# Mutating a minibinder against a Suppressor of fused-like domain

The starting design was a 92-residue minibinder against a Suppressor of fused-like domain-containing protein from Paenibacillaceae. Its N-terminal strand paired with a target strand, while its first and third helices lay against a target helix and a nearby loop.

Target: MTTNHDTEDKQAAPGTEVPEGQPGLTETELMNMISALYQHGETALRTFYQDEYEVDGQVISHPMYGPLVMYRLTDPNGNLYTCGFFMNELVQNFQKNEDPALWLSSFFVDILRGERSRLVPPPPQNEDEAKFLFDQVIVPHIAKTVREEFAPEPVHVDIDVHPEHGPVVEAGFPSITDGNNVVALPFHYLLALHLLNRDTADPLVTGMYKIREEHGLDT

Starting binder: MKDKDVRFYDFDDDEDEQEEILQAMLDQGLSIFKNKFLKRNGIDPKDLTEEEEDELYDEYYKIVQPIFDEAEENGDSFSKLLELLFKAMFSN

In silico complex, binder last:
């Protein structure tokens, strides 16, 4: 069919362009891209580890973080060593990093030395990844957790800029003191809680219960 | 931004929690720096020598130690210290 083109790699259909008005992918093409991304990561890890470890991976739905690509090394004794990645994180590093195999494999150096498994996504490697994690994982998790914890009472969760602390997540009750009483947690503190694998919503929920106690609500 | 009654989670009174959080931040920064160090020097992670690892740690602490020293001198809040540490590590 398409007999002589390498220019559009991974494109199998006659004609190398997607019709106008579409993002360029059918569901089949999207699944093929996800599979290719997963396979690139698996191949990278096999380059460094396949002599001593069984390498596998999968896309999973993490309870807190949503869709992740998880890679595992299994030693001959059956011990598992696991590291998770956001799909976008893998894409960015496979497109922009000069040596994505080295980048990916380096996470396992410390895990294999220290007997630690890392079941959560890896820490962000730059500001763009930190902002992605904050915007797409941390803040939505906080908003959901706070909403569920205090339901059916309305809550608000917002991002604001504090003069001293910079970007913060604020949480409060519109119904209490016109919503002017909020508890806040700075962006970089939330990143640190994430690194500790702690629930990023817990300090805000705790502070919101203190607001309620001060207003005589939950006693 | 506004004249709100903004209260922060009070972590300044718990030295054990602060140290735990700082250790996590330093470990993250080391992970970022290690990746850049390995890439910059063309080192396969399995081939990292003890001498190279010592150099890695020495260079890393040259970046972070001044931030701690300056924050102590300036009386920076804990959240400001975390901000400065993250920004330095993302920049290096």
């Amino acid at each position: 069919m398409t007999t002589n083109h390498d220019t559009e790699d991974k494109q199998a259909a006659p004609g190398t362009e997607v019709p106008e008005g579409q993002p360029g992918l059918t569901e089949t093409e999207l699944m093929n891209m996800i599979s290719a991304l997963y396979q690139h990561g698996e191949t990278a890890l096999r380059t460094f580890y396949q002599d001593e470890y069984e390498v596998d991976g999968q896309v999973i739905s993490h309870p807190m973080y949503g869709p992740l690509v998880m890679y595992r090394l299994t030693d001959p004794n059956g011990n598992l060593y696991t590291c998770g990645f956001f799909m976008n994180e893998l894409v960015q590093n496979f497109q922009k990093n000069e040596d994505p195999a080295l980048w990916l494999s380096s996470f396992f150096v410390d895990i294999l030395r220290g007997e630690r498994s890392r079941l959560v996504p890896p820490p962000p490697q730059n500001e763009d990844e930190a902002k992605f994690l904050f915007d797409q994982v941390i803040v939505p998790h906080i908003a959901k957790t706070v909403r569920e914890e205090f339901a059916p009472e309305p809550v608000h969760v917002d991002i604001d800029v504090h003069p001293e602390h910079g970007p913060v997540v604020e949480a409060g009750f519109p119904s209490i003191t016109d919503g002017n009483n909020v508890v806040a947690l700075p962006f970089h503190y939330l990143l640190a809680l994430h690194l500790l694998n702690r629930d990023t919503a817990d300090p805000l929920v705790t502070g919101m219960y203190k607001i309620r106690e001060e207003h005589g609500l939950d006693t | 931004m506004k004249d709100k009654d903004v209260r922060f989670y009070d972590f300044d009174d718990d030295e054990d929690e602060q140290e735990e959080i700082l250790q996590a931040m330093l470990d993250q920064g080391l992970s970022i720096f290690k990746n850049k160090f390995l890439k910059r020097n063309g080192i396969d992670p399995k081939d990292l020598t003890e001498e190279e690892e010592d150099e890695l740690y020495d260079e890393y602490y040259k970046i972070v130690q001044p931030i701690f020293d300056e924050a102590e001198e300036n009386g920076d809040s804990f959240s400001k210290l975390l901000e400065l540490l993250f920004k330095a590590m993302f920049s290096n």

Every structure and every effect on binding was a computational call, and none was measured. Below, residues numbered above 100 belong to the target and the rest to the binder. The pairing ran along target Asn180 to Ala184, the helical patch included His188 to Leu196, and the loop spanned Pro123 to Asn126. Each mutant was compared with the baseline, the best design up to that point.

## The first helix and the paired strand

E17A+I32G changed Glu17, which hydrogen-bonded to Tyr189 and formed a salt bridge with Arg198, and Ile32, which rested on Gln125. After these mutations, the binder showed a predicted loss in affinity and was set aside. It could not be placed reliably on the target. Lost contacts or a helix loosened by glycine could have been responsible.

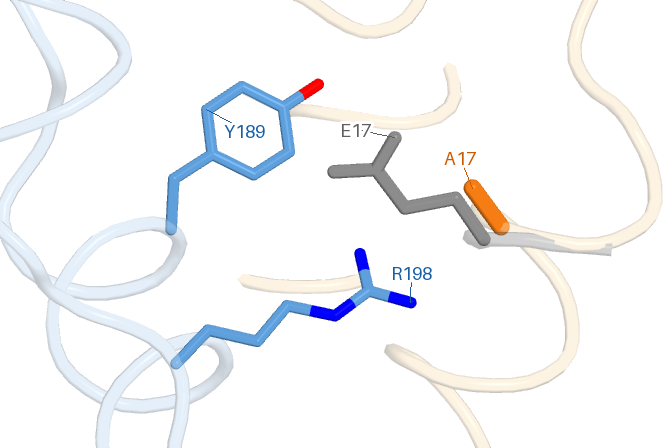
E17A beside target Tyr189 and Arg198, with the old side chain gray, the new one orange and target residues blue. Each close-up shows one of several predicted models, with close polar atoms joined by dashes; only those that persist from model to model count as bonds in the text.

Q28V+F78Y altered Gln28, which touched Pro123 and Leu195 and hydrogen-bonded to the Pro124 backbone, and Phe78, which met Tyr189. The computed call on binding was neutral, so the baseline stayed. Val28 traded the hydrogen bond for contact with Leu119, and Tyr78 made no lasting contact. The new nonpolar packing may have offset the losses.

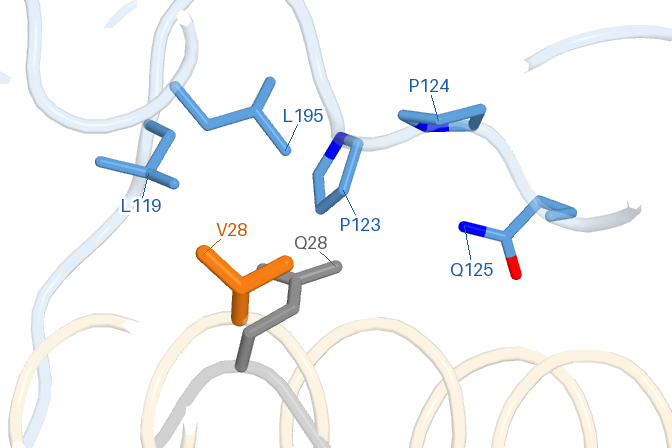
Q28V among target Leu119, Pro123, Pro124, Gln125 and Leu195.

D5N+Y9P replaced Asp5, whose backbone paired with Asn180 and Val182, and Tyr9, which paired with Ala184 and touched Leu185, Tyr189 and Pro203. In the modelled complex, the change was affinity-neutral and was not kept. Asn5 preserved the pairing and added a hydrogen bond to Asn181. Pro9, lacking an amide hydrogen, lost the Ala184 bond but lay against Val183 and Leu185, perhaps in compensation.

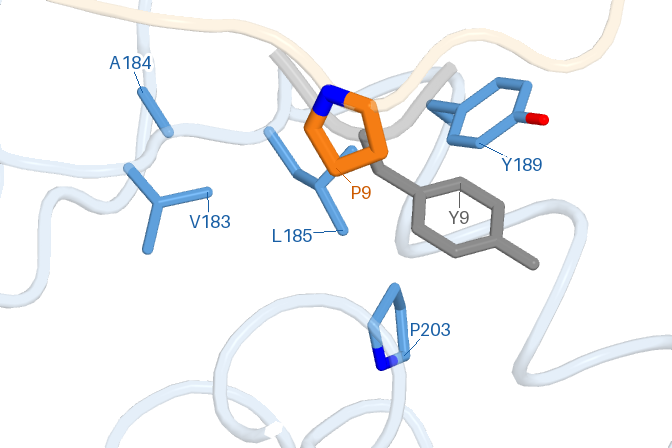
Y9P with target Val183, Ala184, Leu185, Tyr189 and Pro203.

## The helical faces and the Gln125 loop

I32A+F86M changed Ile32, next to Gln125, and Phe86, which sat against His188, Leu191 and Leu195. Upon mutation, the complex was predicted to form less readily, and the baseline stood. Ala32 only grazed Gln125, and Met86 reached Ala192 instead of Leu195. Either smaller side chain may have filled its space less well.

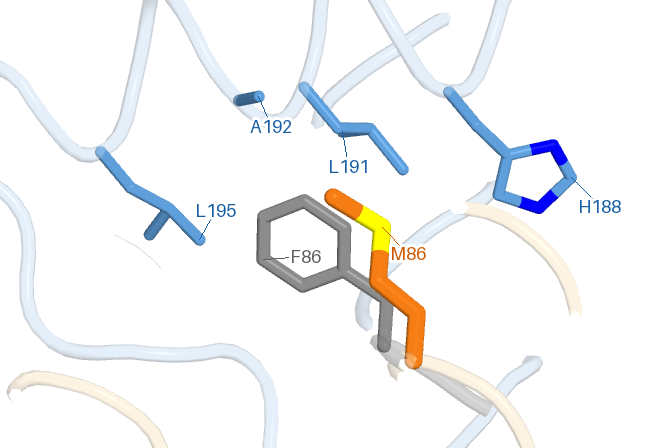
F86M against target His188, Leu191, Ala192 and Leu195.

A24M+I32Q enlarged Ala24, which faced Leu196, and made Ile32 polar beside Gln125. Following this pair, the binder was expected to bind far more weakly and was dropped. No dependable binding arrangement emerged. Methionine may have crowded a close approach between helices, though its effect could not be separated from that of Gln32.

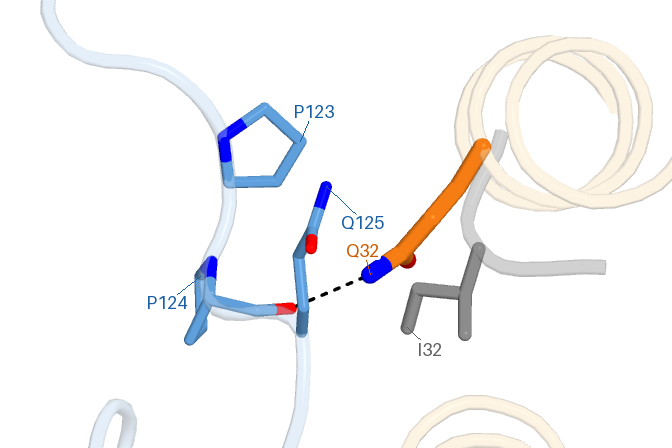
I32Q near target Pro123, Pro124 and Gln125.

E17R+I21K+F90Q replaced Glu17 at Tyr189 and Arg198, Ile21 at Tyr189 and Leu196, and Phe90, which covered Pro124 through Glu127 and Ala130. After these mutations, predicted affinity fell far below the baseline, which was retained. The mutant's placement was uncertain. Plausible costs included repulsion from Arg198, a lysine in a nonpolar patch and the missing aromatic ring.

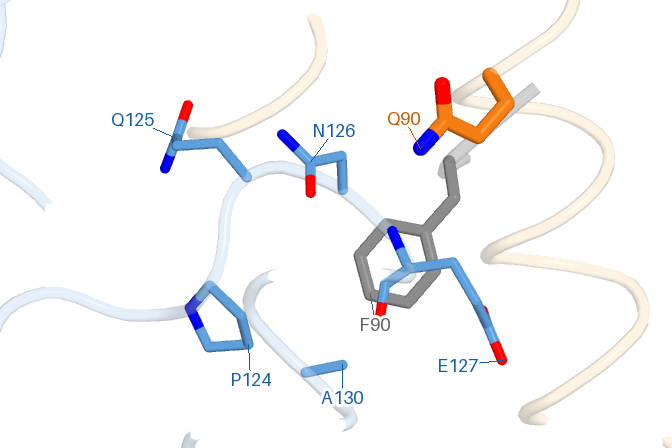
F90Q laid onto the earlier design's pose, with target Pro124, Gln125, Asn126, Glu127 and Ala130.

## The Tyr189 patch and the rim

F11E+K34R changed Phe11, a loop residue lying on Leu185 and Tyr189, and Lys34, which formed a salt bridge with Asp110 near the like-charged Arg113. The computed call was strongly favorable, and this mutant became the baseline. Glu11 had no stable partner, while Arg34 kept the same neighbors. Elsewhere, Ile21 gained Ala192 and Leu193, and Met25 reached His188. The first helix may have settled more closely, but the mutated residues' own contacts did not explain the gain.

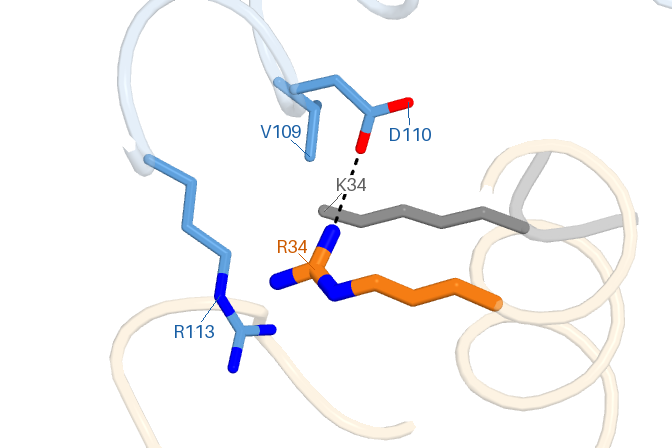
K34R beside target Val109, Asp110 and Arg113.

I21L+K46E+S79D altered Ile21, on Tyr189, Ala192 and Leu193; Lys46, by then without a steady partner; and Ser79, hydrogen-bonded to His165. The variant was modelled as affinity-enhancing and was carried forward. Leu21 additionally reached Leu196, Asp79 bonded to both His165 and His188, and Glu46 remained free. Leucine's fit or the carboxylate's pairing with the histidines could each have helped.

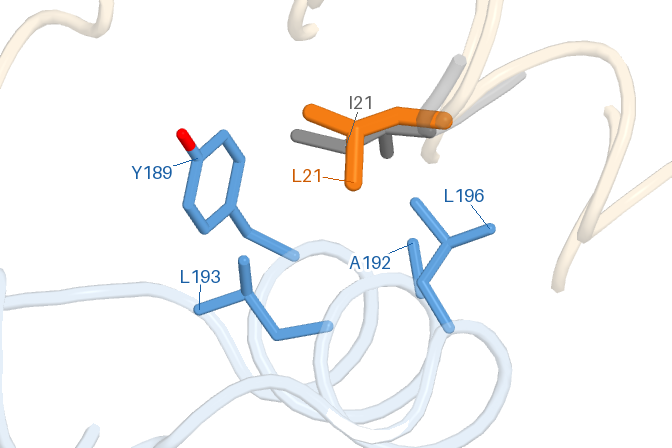
I21L against target Tyr189, Ala192, Leu193 and Leu196.

L21W+N35H replaced that leucine in its nonpolar patch, along with Asn35, which hydrogen-bonded to Gln125. Upon mutation, the complex was predicted to form much less readily, so neither was kept. Trp21 touched the same residues as leucine, but Leu82 lost Ala192 and His35 only brushed Gln125. Crowding by the indole and the missing hydrogen bond were both plausible causes.

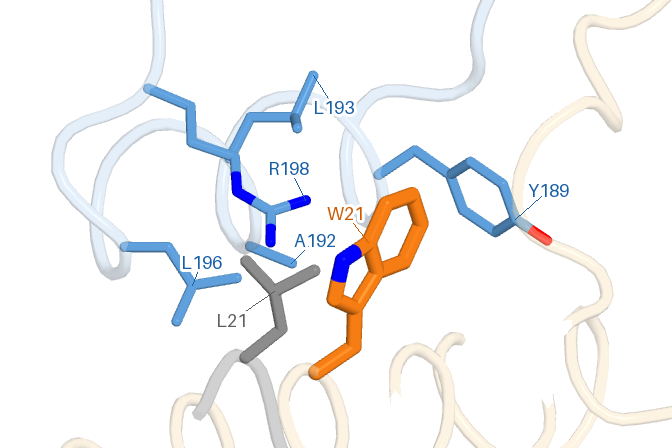
L21W with target Tyr189, Ala192, Leu193, Leu196 and Arg198.

## Side chains along the strand

R7W+F8R+F90I changed Arg7, which paired with Val182 and Ala184 and formed a salt bridge with Glu214; Phe8, nestled among His162, His165, Val168 and Ala184; and Phe90, on the Gln125 loop. Following these mutations, the binder was predicted to bind far more weakly and was discarded. Trp7 took over the site of Phe8, Arg8 made only glancing contact, and Ile90 kept just Asn126 and Glu127. This suggested a rearranged strand, with an aromatic ring filling that site at the expense of the original pairing.

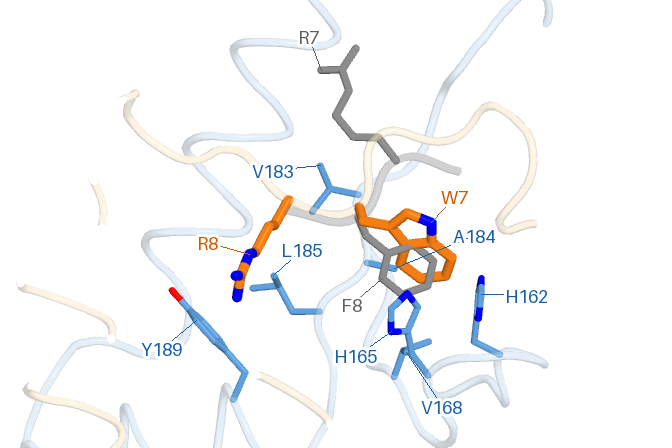
R7W+F8R with target His162, His165, Val168, Ala184 and Leu185.

Y9I+E17M replaced Tyr9, then touching Leu185 and Pro203 and paired with Ala184, and Glu17, the partner of Arg198. After this pair, the binder showed a predicted gain in affinity and became the baseline. Ile9 kept those contacts and added Val183 and Leu204, while Met17 only skimmed the target. Isoleucine probably suited this aliphatic surface while preserving the backbone bond that proline had lost, although neither mutation was tested alone.

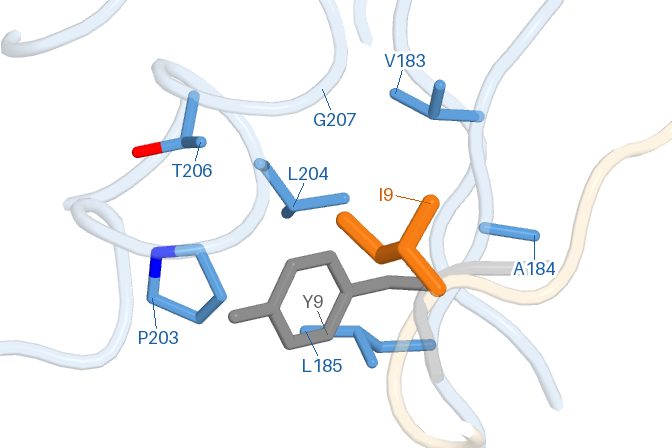
Y9I among target Val183, Ala184, Leu185, Pro203 and Leu204.

M1S+R7I+I32Y altered the unengaged Met1, Arg7 at Val183 and Glu214, and Ile32 at Gln125. The computed call was strongly unfavorable, and the baseline held. Ser1 grazed His162 and Tyr32 still met Gln125. Ile7 kept its backbone pairing but had no salt bridge, and Asp5 lost its bond to Asn180. A less secure strand was one likely contributor.

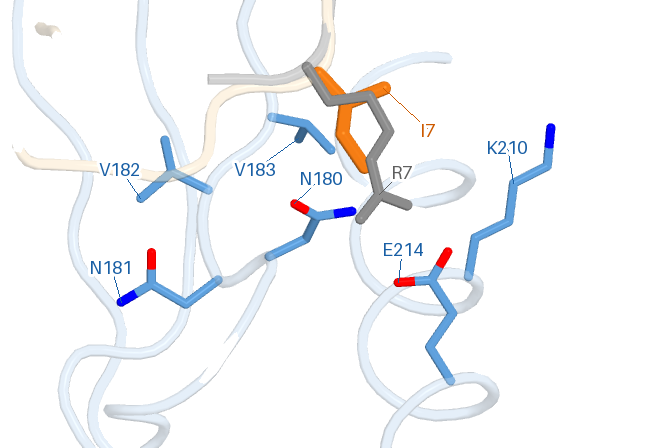
R7I near target Asn180 through Val183, Lys210 and Glu214.

## Around the target helix and the strand's end

L48V+L82M changed Leu48, which had no regular target contact, and Leu82, which lay on His188, Tyr189 and Ala192. The variant was affinity-neutral in the prediction and was not adopted. Met82 retained only His188, and the contacts did not explain why this thinner packing was tolerated.

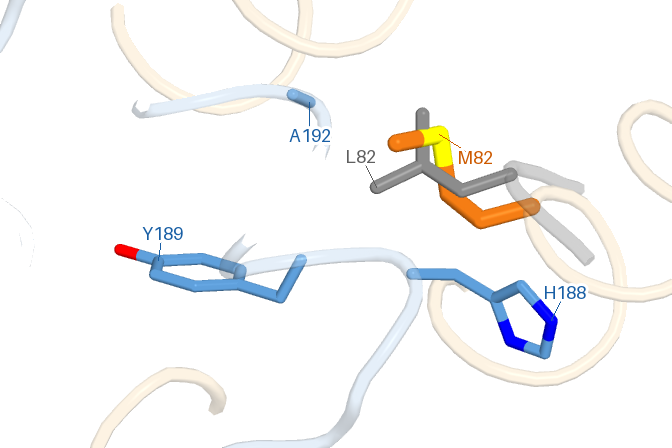
L82M beside target His188, Tyr189 and Ala192.

D3E+M17Q replaced two lightly engaged residues, Asp3 near Asn180 and Met17 near Leu193, Leu196 and Arg198. Upon mutation, the complex was expected to form about as readily, leaving the baseline unchanged. Glu3 made no lasting contact, and Gln17 hydrogen-bonded to Tyr189. Position 17 appeared to accept either polar or nonpolar side chains.

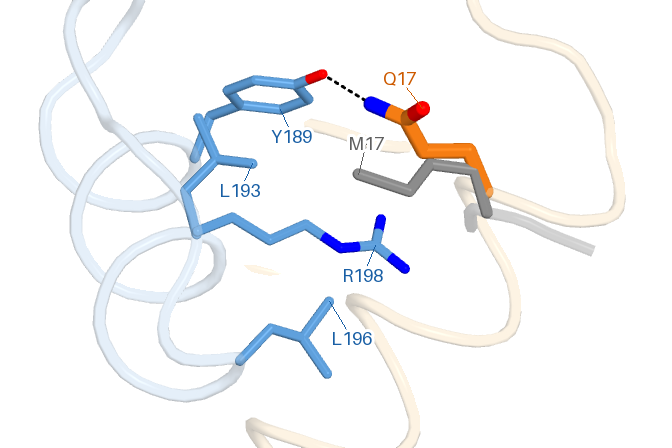
M17Q with target Tyr189, Leu193, Leu196 and Arg198.

D5G+D27F changed Asp5, paired with Asn180 and Val182, and Asp27, which had no steady target partner. Following these mutations, the binder was predicted to bind more weakly and was set aside. Gly5 lost the pairing, Lys4 lost its salt bridge to Glu170, and Phe27 found no partner. Since asparagine had preserved the pairing, glycine's flexibility may have frayed the strand.

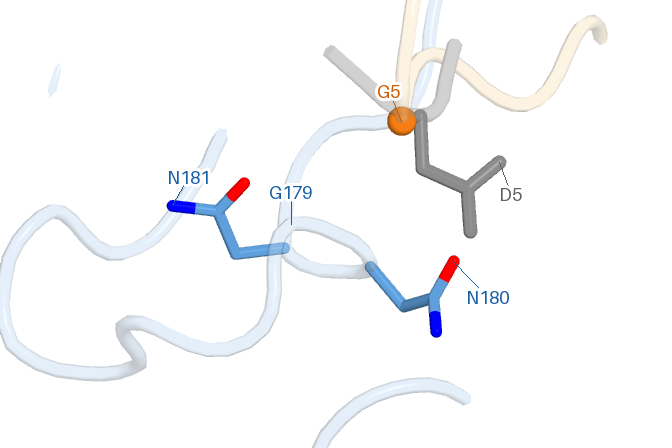
D5G beside target Gly179, Asn180 and Asn181.

A24G+S31H replaced Ala24, against Leu195 and Leu196, and Ser31, in faint contact with Gln125. After this pair, the binder showed a large predicted loss in affinity, and the baseline remained. Gly24 scarcely reached Leu196, His31 leaned on Pro123, and Gln28 lost its bond to Pro124. Glycine may have weakened the helix, or histidine may have displaced it.

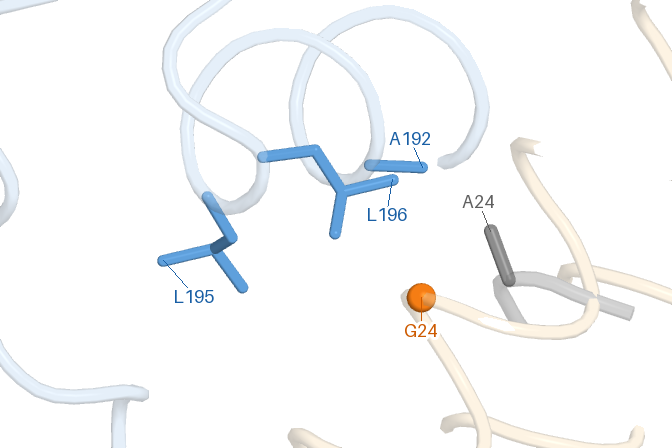
A24G facing target Ala192, Leu195 and Leu196.

## The whole interface

The best design carried Y9I+F11E+E17M+I21L+K34R+K46E+S79D. It was predicted to bind far better than the start, with a confidently modelled interface.

Final binder: MKDKDVRFIDEDDDEDMQEELLQAMLDQGLSIFRNKFLKRNGIDPEDLTEEEEDELYDEYYKIVQPIFDEAEENGDSFDKLLELLFKAMFSN

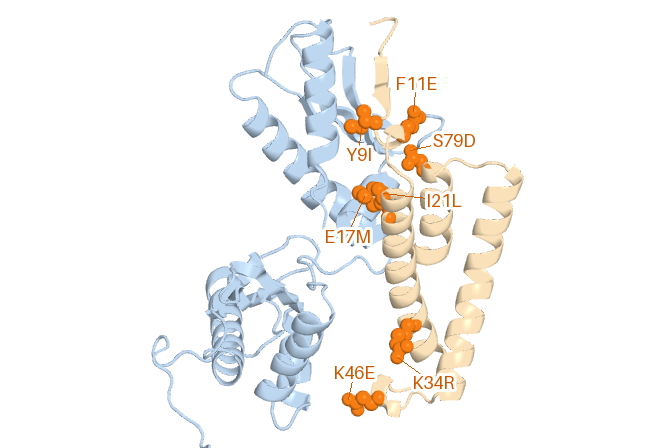
The final complex, with the target pale blue, the binder pale orange and side chains that differ from the start as orange spheres.

The predictions favored a binder strand paired with target Asn180 to Ala184, with Arg7 reaching Glu214, aromatic Phe8 beside His162 and Val168, and aliphatic Ile9 against Val183 and Leu204. On the helices, they favored a medium-sized hydrophobic residue at 21, alanine at 24, isoleucine at 32, hydrogen-bonding Asn35, and phenylalanines at 86 and 90. Position 11 did not need its aromatic ring, nor position 17 its salt bridge.

Predicted losses accompanied glycine at 5, 24 or 32, methionine at 24, lysine or tryptophan at 21, and every replacement tried for Arg7, Ile32 or Phe90. Because mutations always came in groups, these preferences remained inferences about the individual positions.